Q: What is the starting design, and how does it sit on its target?

A: The target is a Cro/CI family transcriptional regulator from Burkholderiales, possibly a single domain of it.

Target sequence: MKHPIEKAAEIAGSEKALADWLGVTKAAVWQWKQEGRQPPIEHCPVIEKKTGGVVSRRELRPNDWAQIWPELVPLGQQELPNV

Starting binder: SELLEEIEEILEEMEKFKEKMERLLREKKLPEEFYKAFERFKKAYNIFLELRERIKGASEEEKKKLKDVYREELGKYQDILDEMYLIIIKIKRQ

Co-folded model of the target and the binder:
């Protein structure tokens, strides 16, 4: 089971390459993989875009993506049924 | 050293972010909670400045302890960034 940041780094070519994509340090990328940590909200859409959707915002923030990006919630869950 | 280089890179990143936020604050009035979070960001920046100086004079044993402090502070910094961005996202939805 591969961490989504590890997948993103492989696609970028390295953790340094991923860091360069985002304008952050390698130390920050390493930190995102640690227990209880996650990539910052602002970087998740960029990672998704640069990986061509292979690494999604939902994967990167599995516990709170729906609060951050409610537009990604399937229609039947976002709106109460009136249609 | 690698630790010192990492801290220099973090400080550069924080300086760019600070400038971006100061431009935003000149253009928009934000909720009080954003200003409070930005003050905590600026305190975090000063902590990294102090860590840089402590590392420059540190023995290898001291550097191991300082690396743990650095990693803890890095996590706190990332949490502050998330807080600030969530506030911005909420405002954009209004």
């Amino acid at each position: 089971m591969k961490h989504p940041i590890e997948k993103a780094a492989e696609i970028a070519g390295s953790e340094k390459a991923l860091a360069d994509w985002l304008g952050v340090t390698k130390a920050a990328v390493w930190q995102w993989k640690q227990e209880g940590r996650q990539p910052p909200i602002e970087h998740c859409p960029v990672i998704e875009k640069k990986t061509g959707g292979v690494v999604s915002r939902r994967e990167l923030r599995p516990n709170d993506w729906a609060q951050i990006w409610p537009e990604l919630v399937p229609l039947g869950q976002q709106e109460l049924p009136n249609v | 050293s690698e630790l010192l280089e990492e801290i220099e890179e973090i400080l550069e990143e924080m300086e760019k972010f600070k400038e971006k936020m100061e431009r935003l604050l000149r253009e928009k009035k934000l909720p009080e909670e954003f200003y409070k979070a930005f003050e905590r960001f600026k305190k975090a920046y000063n902590i990294f400045l102090e860590l840089r100086e402590r590392i420059k004079g540190a023995s290898e044993e001291e550097k191991k302890k300082l690396k743990d402090v650095y990693r803890e502070e890095l996590g706190k910094y990332q949490d502050i960034l998330d807080e600030m961005y969530l506030i911005i996202i909420k405002i954009k939805r209004q």

The binder is a 94-residue helical minibinder, and the predictions cannot place it reliably on the target. Every structure and every effect on binding here comes from computation rather than experiment.

Q: The first mutant combines Q78V and D82W in the binder's third helix. Where does it stand against the start?

A: Neither Gln78 nor Asp82 has a known partner. The mutant is behind in predicted binding and still has no reliable placement. Both swaps trade polar groups for hydrophobic ones, and their effects cannot be separated.

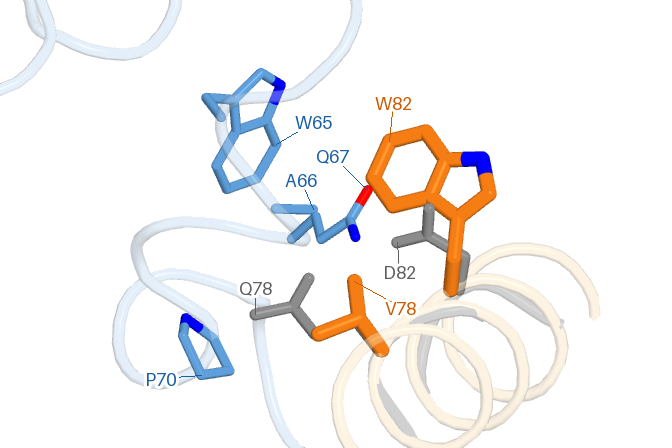
D82W and Q78V near target Trp65, Gln67 and Pro70, with the old binder overlaid on the new pose; old side chains are gray, new ones orange and target residues blue. Each close-up shows one of several predicted models, with close polar atoms joined by dashes; only those that persist from model to model count as bonds in the text.

Q: What is the expected effect of D82A alone?

A: Cutting Asp82 back to a methyl group is expected to diminish binding. The pose stays uncertain, but the loss suggests that the acidic side chain contributes something.

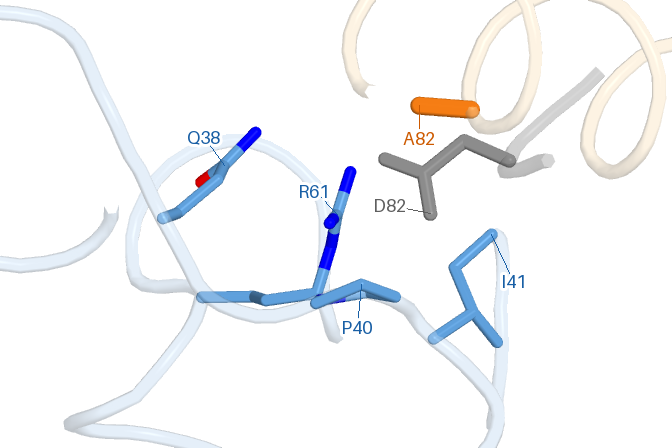
D82A with target Pro40, Ile41 and Arg61.

Q: Is K28Y, in a binder loop, a poorer binder than the start?

A: Lys28 has no established contact, and no, the mutant is predicted to be equivalent. An aromatic ring here does not settle the pose, and the swap is dropped.

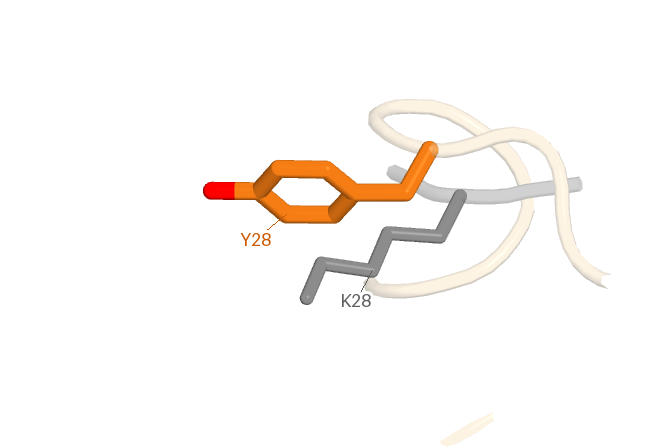
K28Y, with no target residue close enough to draw.

Q: Where does L74K, in the third helix, stand?

A: Leu74 has no known partner, and the mutant falls behind the start in predicted binding. Lysine puts a charge in place of a hydrophobic group, but no dependable contacts explain the loss.

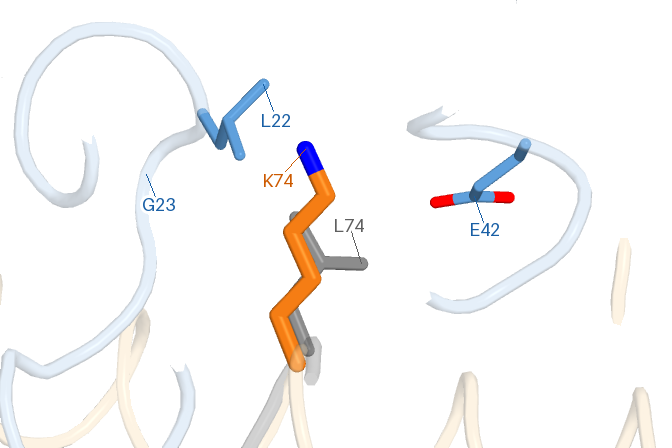
L74K near target Leu22, Gly23 and Glu42, with the old binder overlaid on the new pose.

Q: What should Q78K do?

A: Replacing neutral Gln78 with a longer, positive side chain is expected to weaken binding. The placement remains unresolved, so a dislike of lysine's charge or length is only a guess.

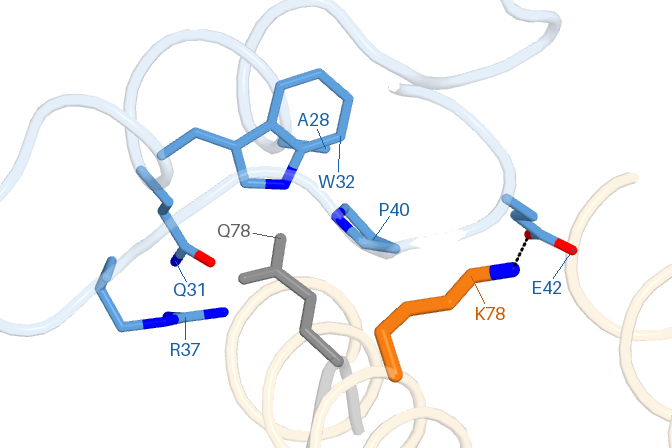
Q78K with target Trp32, Arg37 and Pro40.

Q: Does Y85L, further along that helix, make a poorer binder?

A: Tyr85's partners are unknown, but yes, the prediction is poorer. Leucine keeps hydrophobic character without the ring or hydroxyl, so either might matter. The pose is still uncertain.

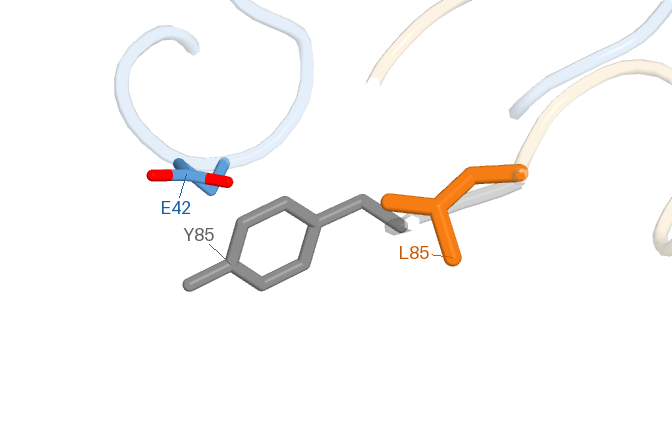
Y85L beside target Glu42.

Q: How does the pair R71D and L74R compare with the start?

A: It reverses the charge of binder Arg71 and adds a charge at Leu74, neither with known contacts. Predicted binding is level and the pose unsettled, so neither is kept. The effects could be small or could cancel.

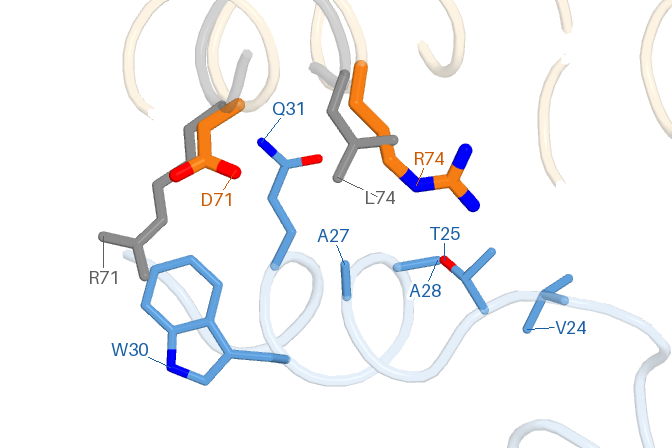
L74R and R71D with target Ala27, Ala28, Trp30 and Gln31.

Q: What is the expected effect of D82Q?

A: Exchanging Asp82 for a longer, neutral amide is expected to diminish binding, again without a trustworthy pose. Polarity alone seems not to replace aspartate.

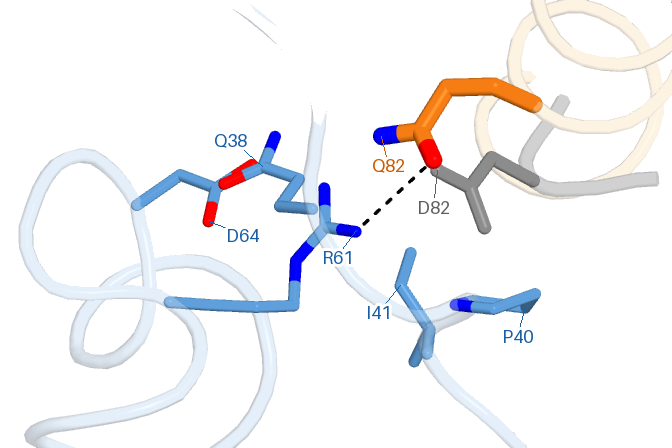
D82Q with target Pro40, Ile41 and Arg61.

Q: Is the mutant with G75D and D82F a poorer binder?

A: It adds an acid at binder Gly75, whose partners are also unknown, and makes Asp82 aromatic. Yes, it is predicted to be poorer, and its placement is unclear. That fits the other losses of Asp82, though G75D may contribute.

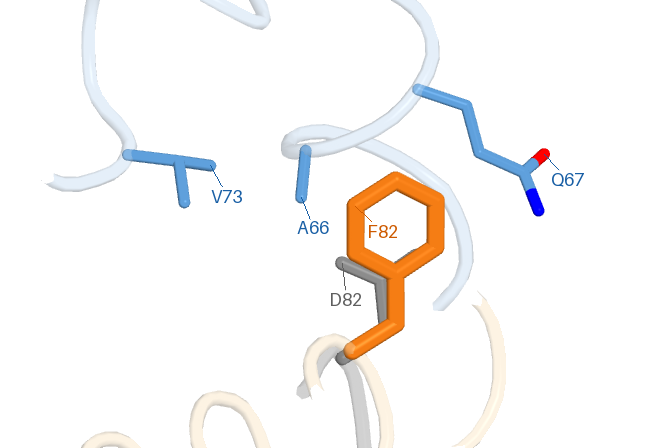
D82F near target Ala66, Gln67 and Val73, with the old binder overlaid on the new pose.

Q: Where does Y85K stand?

A: With a flexible, positive chain replacing Tyr85, it is behind the start in predicted binding. No firm pose emerges, but neither leucine nor lysine appears to stand in for this tyrosine.

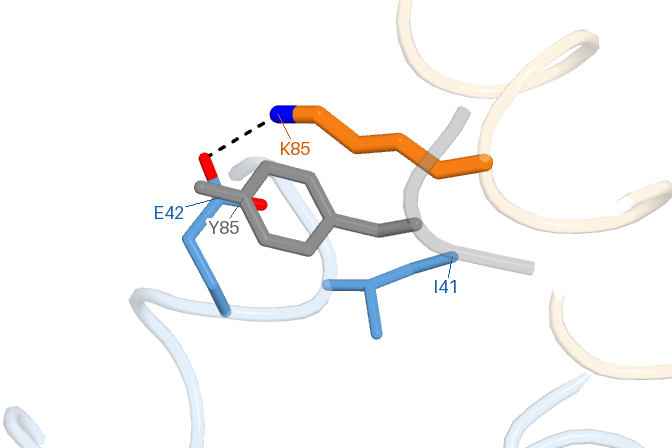
Y85K with target Ile41 and Glu42.

Q: What should E9Y and D82L do together?

A: They remove acids from the binder's first and third helices, neither with an established partner. Binding is expected to weaken, and the pose stays unresolved. Losing Asp82 could account for that, leaving E9Y's own effect unknown.

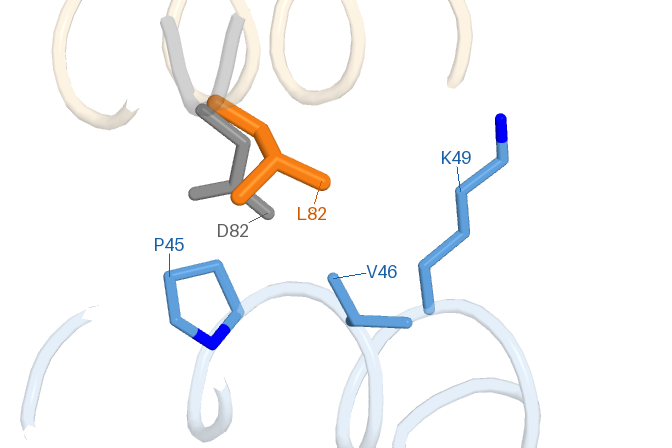
D82L near target Pro45, Val46 and Lys49, with the old binder overlaid on the new pose.

Q: Is R71Y a poorer binder than the start?

A: Arg71 has no defined contact. No, the mutant is predicted to bind better, and it becomes the best design so far. The binder now has a credible pose, with Tyr71 resting against target Trp30 and Gln31 and its backbone hydrogen-bonding to Gln31. A flat ring probably fits this surface better than a flexible, charged arginine.

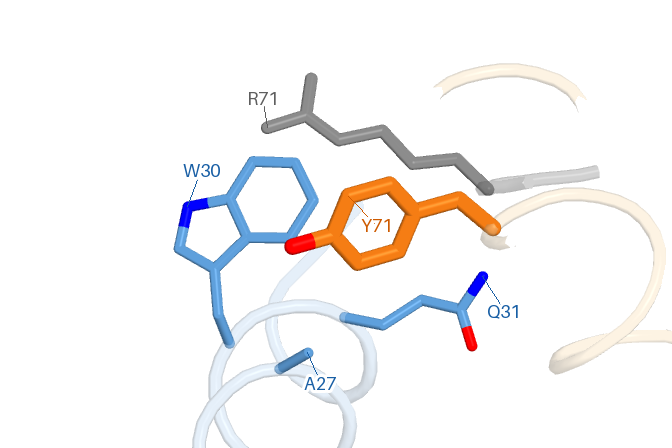
R71Y with target Ala27, Trp30 and Gln31.

Q: Building on that, where does a mutant with E6Q, Q78I, Y85R and L86H stand?

A: Binder Glu6 touches target Ala27, while Gln78 hydrogen-bonds to Trp32 and lies against Pro40. Tyr85 leans on Glu42, and Leu86 on Ile41 and Ile68. The mutant is far behind in predicted binding, and the reliable pose is lost. Isoleucine cannot make Gln78's hydrogen bond, and histidine is more polar than leucine, but no single swap can be blamed.

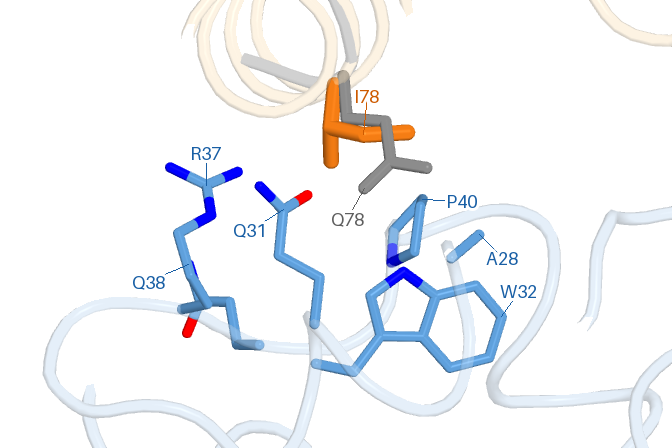
Q78I near target Trp32, Arg37 and Pro40, with the mutant overlaid on the earlier design's pose.

Q: What is the expected effect of L81N with I89R?

A: Binder Leu81 only grazes target Glu42, and Ile89 only grazes Ile41 and Ile68. The pair is expected to enhance binding greatly, and both are carried forward. Asn81 hydrogen-bonds to Glu42, while Arg89 hydrogen-bonds to the Ile68 backbone and forms a salt bridge with target Glu71. Binder Glu6 loses its packing against Ala27. Giving the target's acids polar partners probably outweighs that, though the credit cannot be divided.

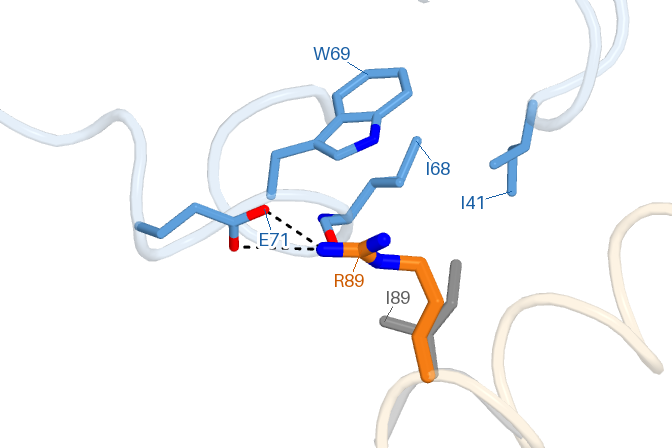
I89R with target Ile41, Ile68, Trp69 and Glu71.

Q: Does adding E6N and G75A make a poorer binder?

A: Binder Glu6 now just brushes target Thr25 and Ala27, and Gly75's backbone hydrogen-bonds to Arg37. No, the prediction is better, making this the best design so far. Asn6 stays marginal, while Ala75 keeps the backbone bond and also nestles against Arg37. Binder Tyr70 gains contact with Ala27. Alanine's added methyl and its preference for helices are plausible reasons, but neither swap appears alone.

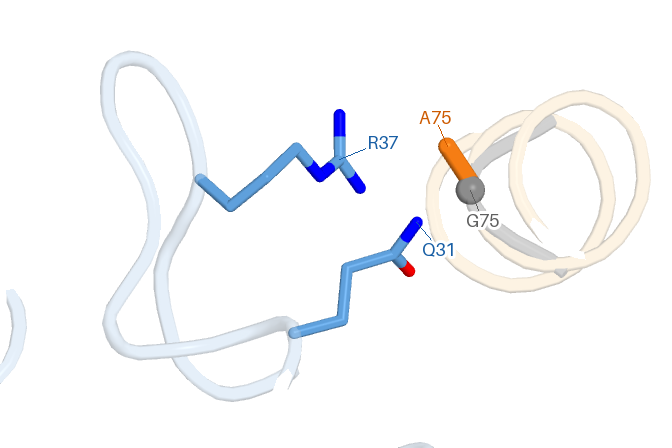
G75A with target Gln31 and Arg37.

Q: Where does Q78D stand against that design?

A: Gln78 still hydrogen-bonds to target Trp32 and touches Pro40. The mutant is level in predicted binding, so glutamine stays. Asp78 keeps both contacts. Either residue can accept a hydrogen bond, which the valine, lysine and isoleucine side chains cannot, so that may be what the site needs.

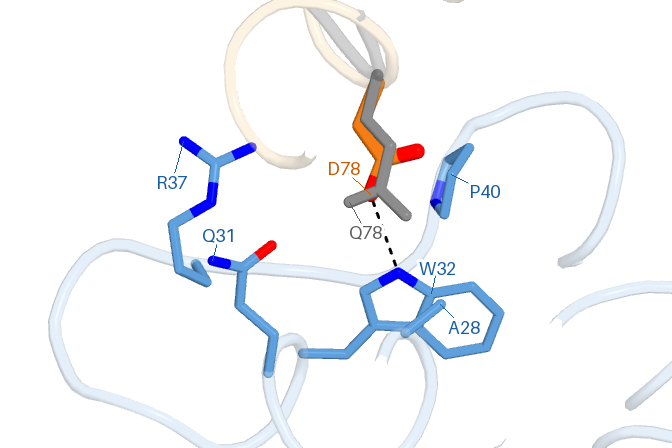
Q78D with target Trp32, Arg37 and Pro40.

Q: What should Y71F and D82E do?

A: Binder Tyr71 lies against target Ala27, Trp30 and Gln31, with its backbone bonded to Gln31. Asp82 sits against Pro40 and Ile41, hydrogen-bonds to the Ile41 backbone and forms a salt bridge with Arg61. The pair is expected to diminish binding sharply, and the pose becomes unreliable. Glutamate keeps the charge but may be too long for that arrangement, consistent with every other replacement of Asp82. Losing the tyrosine hydroxyl could also matter.

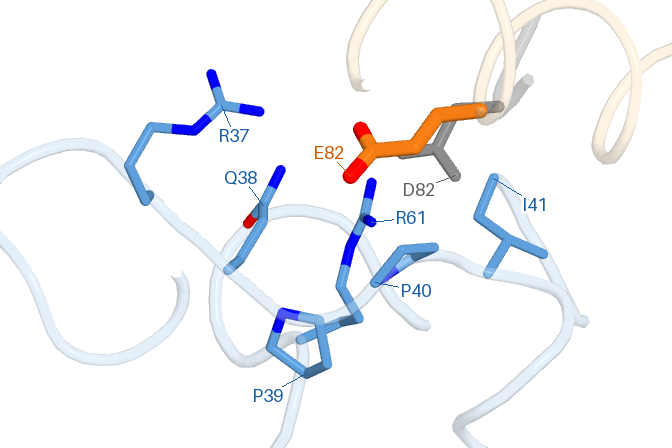
D82E near target Pro40, Ile41 and Arg61, with the mutant overlaid on the earlier design's pose.

Q: Is a mutant with I7V, I10L, K16R and L24I, all in the first helix, a poorer binder?

A: Of these binder residues, Ile10 skims target Thr25, and the others make no lasting target contact. No, it is predicted to bind better, and all four swaps are kept. Arg16 gains a hydrogen bond to the backbone of target Gly23, Leu10 still skims Thr25, and Val7 and Ile24 remain without steady contact. Arginine's reach may help, but so might altered packing within the binder.

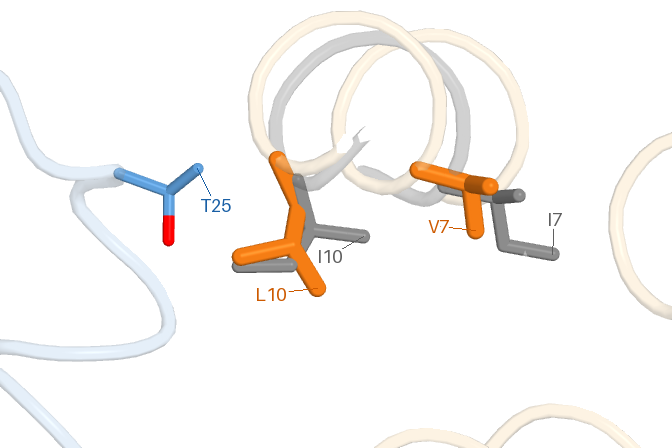
I10L and I7V with target Thr25.

Q: Where does I55V, in the second helix, stand?

A: Ile55 has no persistent contact with the target, and the mutant is level with the best design so far in predicted binding. Val55 has none either, so trimming a methyl here seems unimportant. Isoleucine stays.

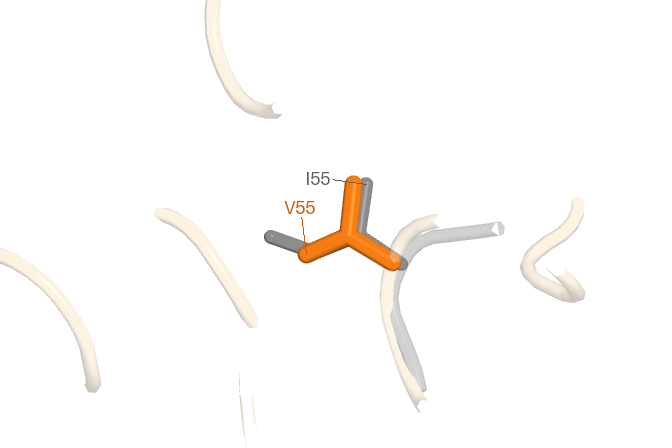
I55V, with no target residue close enough to draw.

Q: Which design is best overall?

A: It carries E6N, I7V, I10L, K16R, L24I, R71Y, G75A, L81N and I89R. It is predicted to bind far better than the start, with a confidently modelled interface.

Final binder: SELLENVEELLEEMERFKEKMERILREKKLPEEFYKAFERFKKAYNIFLELRERIKGASEEEKKKLKDVYYEELAKYQDINDEMYLIIRKIKRQ

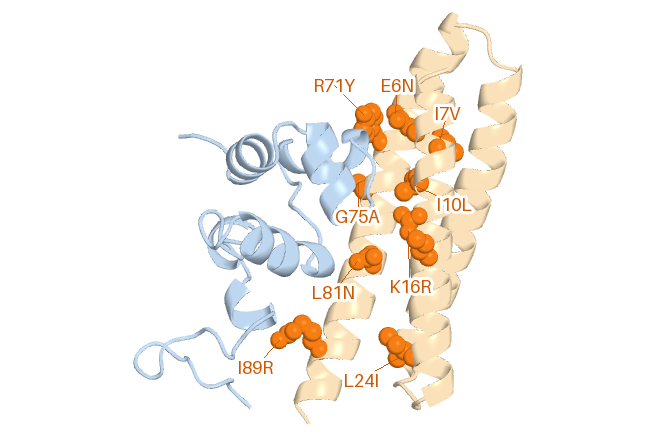
The final complex, with the target pale blue, the binder pale orange and side chains that differ from the start as orange spheres.

Q: What does this target want from a binder?

A: The predictions favor an interface carried by the binder's third helix. At one end, they favor tyrosine at binder position 71 against target Ala27, Trp30 and Gln31, the only single swap to improve predicted binding. Binder Tyr70 and Leu74 add packing beside it.

In the middle, they favor a small alanine at 75 and acidic Asp79 against target Arg37, a hydrogen-bond acceptor at 78 for Trp32, and the short aspartate at 82 for Arg61 and the Ile41 backbone. Binder Asn81 and Tyr85 offer hydrogen bonds to target Glu42.

At the far end, hydrophobic Leu86 covers target Ile41 and Ile68. Binder Arg89 and Arg93 reach the Ile68 backbone, with Arg89 also pairing with target Glu71. From the first helix, Glu13 touches target Val24 and Arg16 bonds to the Gly23 backbone. Several of these preferences rest on grouped swaps or on modelled contacts alone.

The predictions argue against replacing binder Asp82 or Tyr85, against lysine at 74 or 78, and, less directly, against hydrophobic side chains at 78.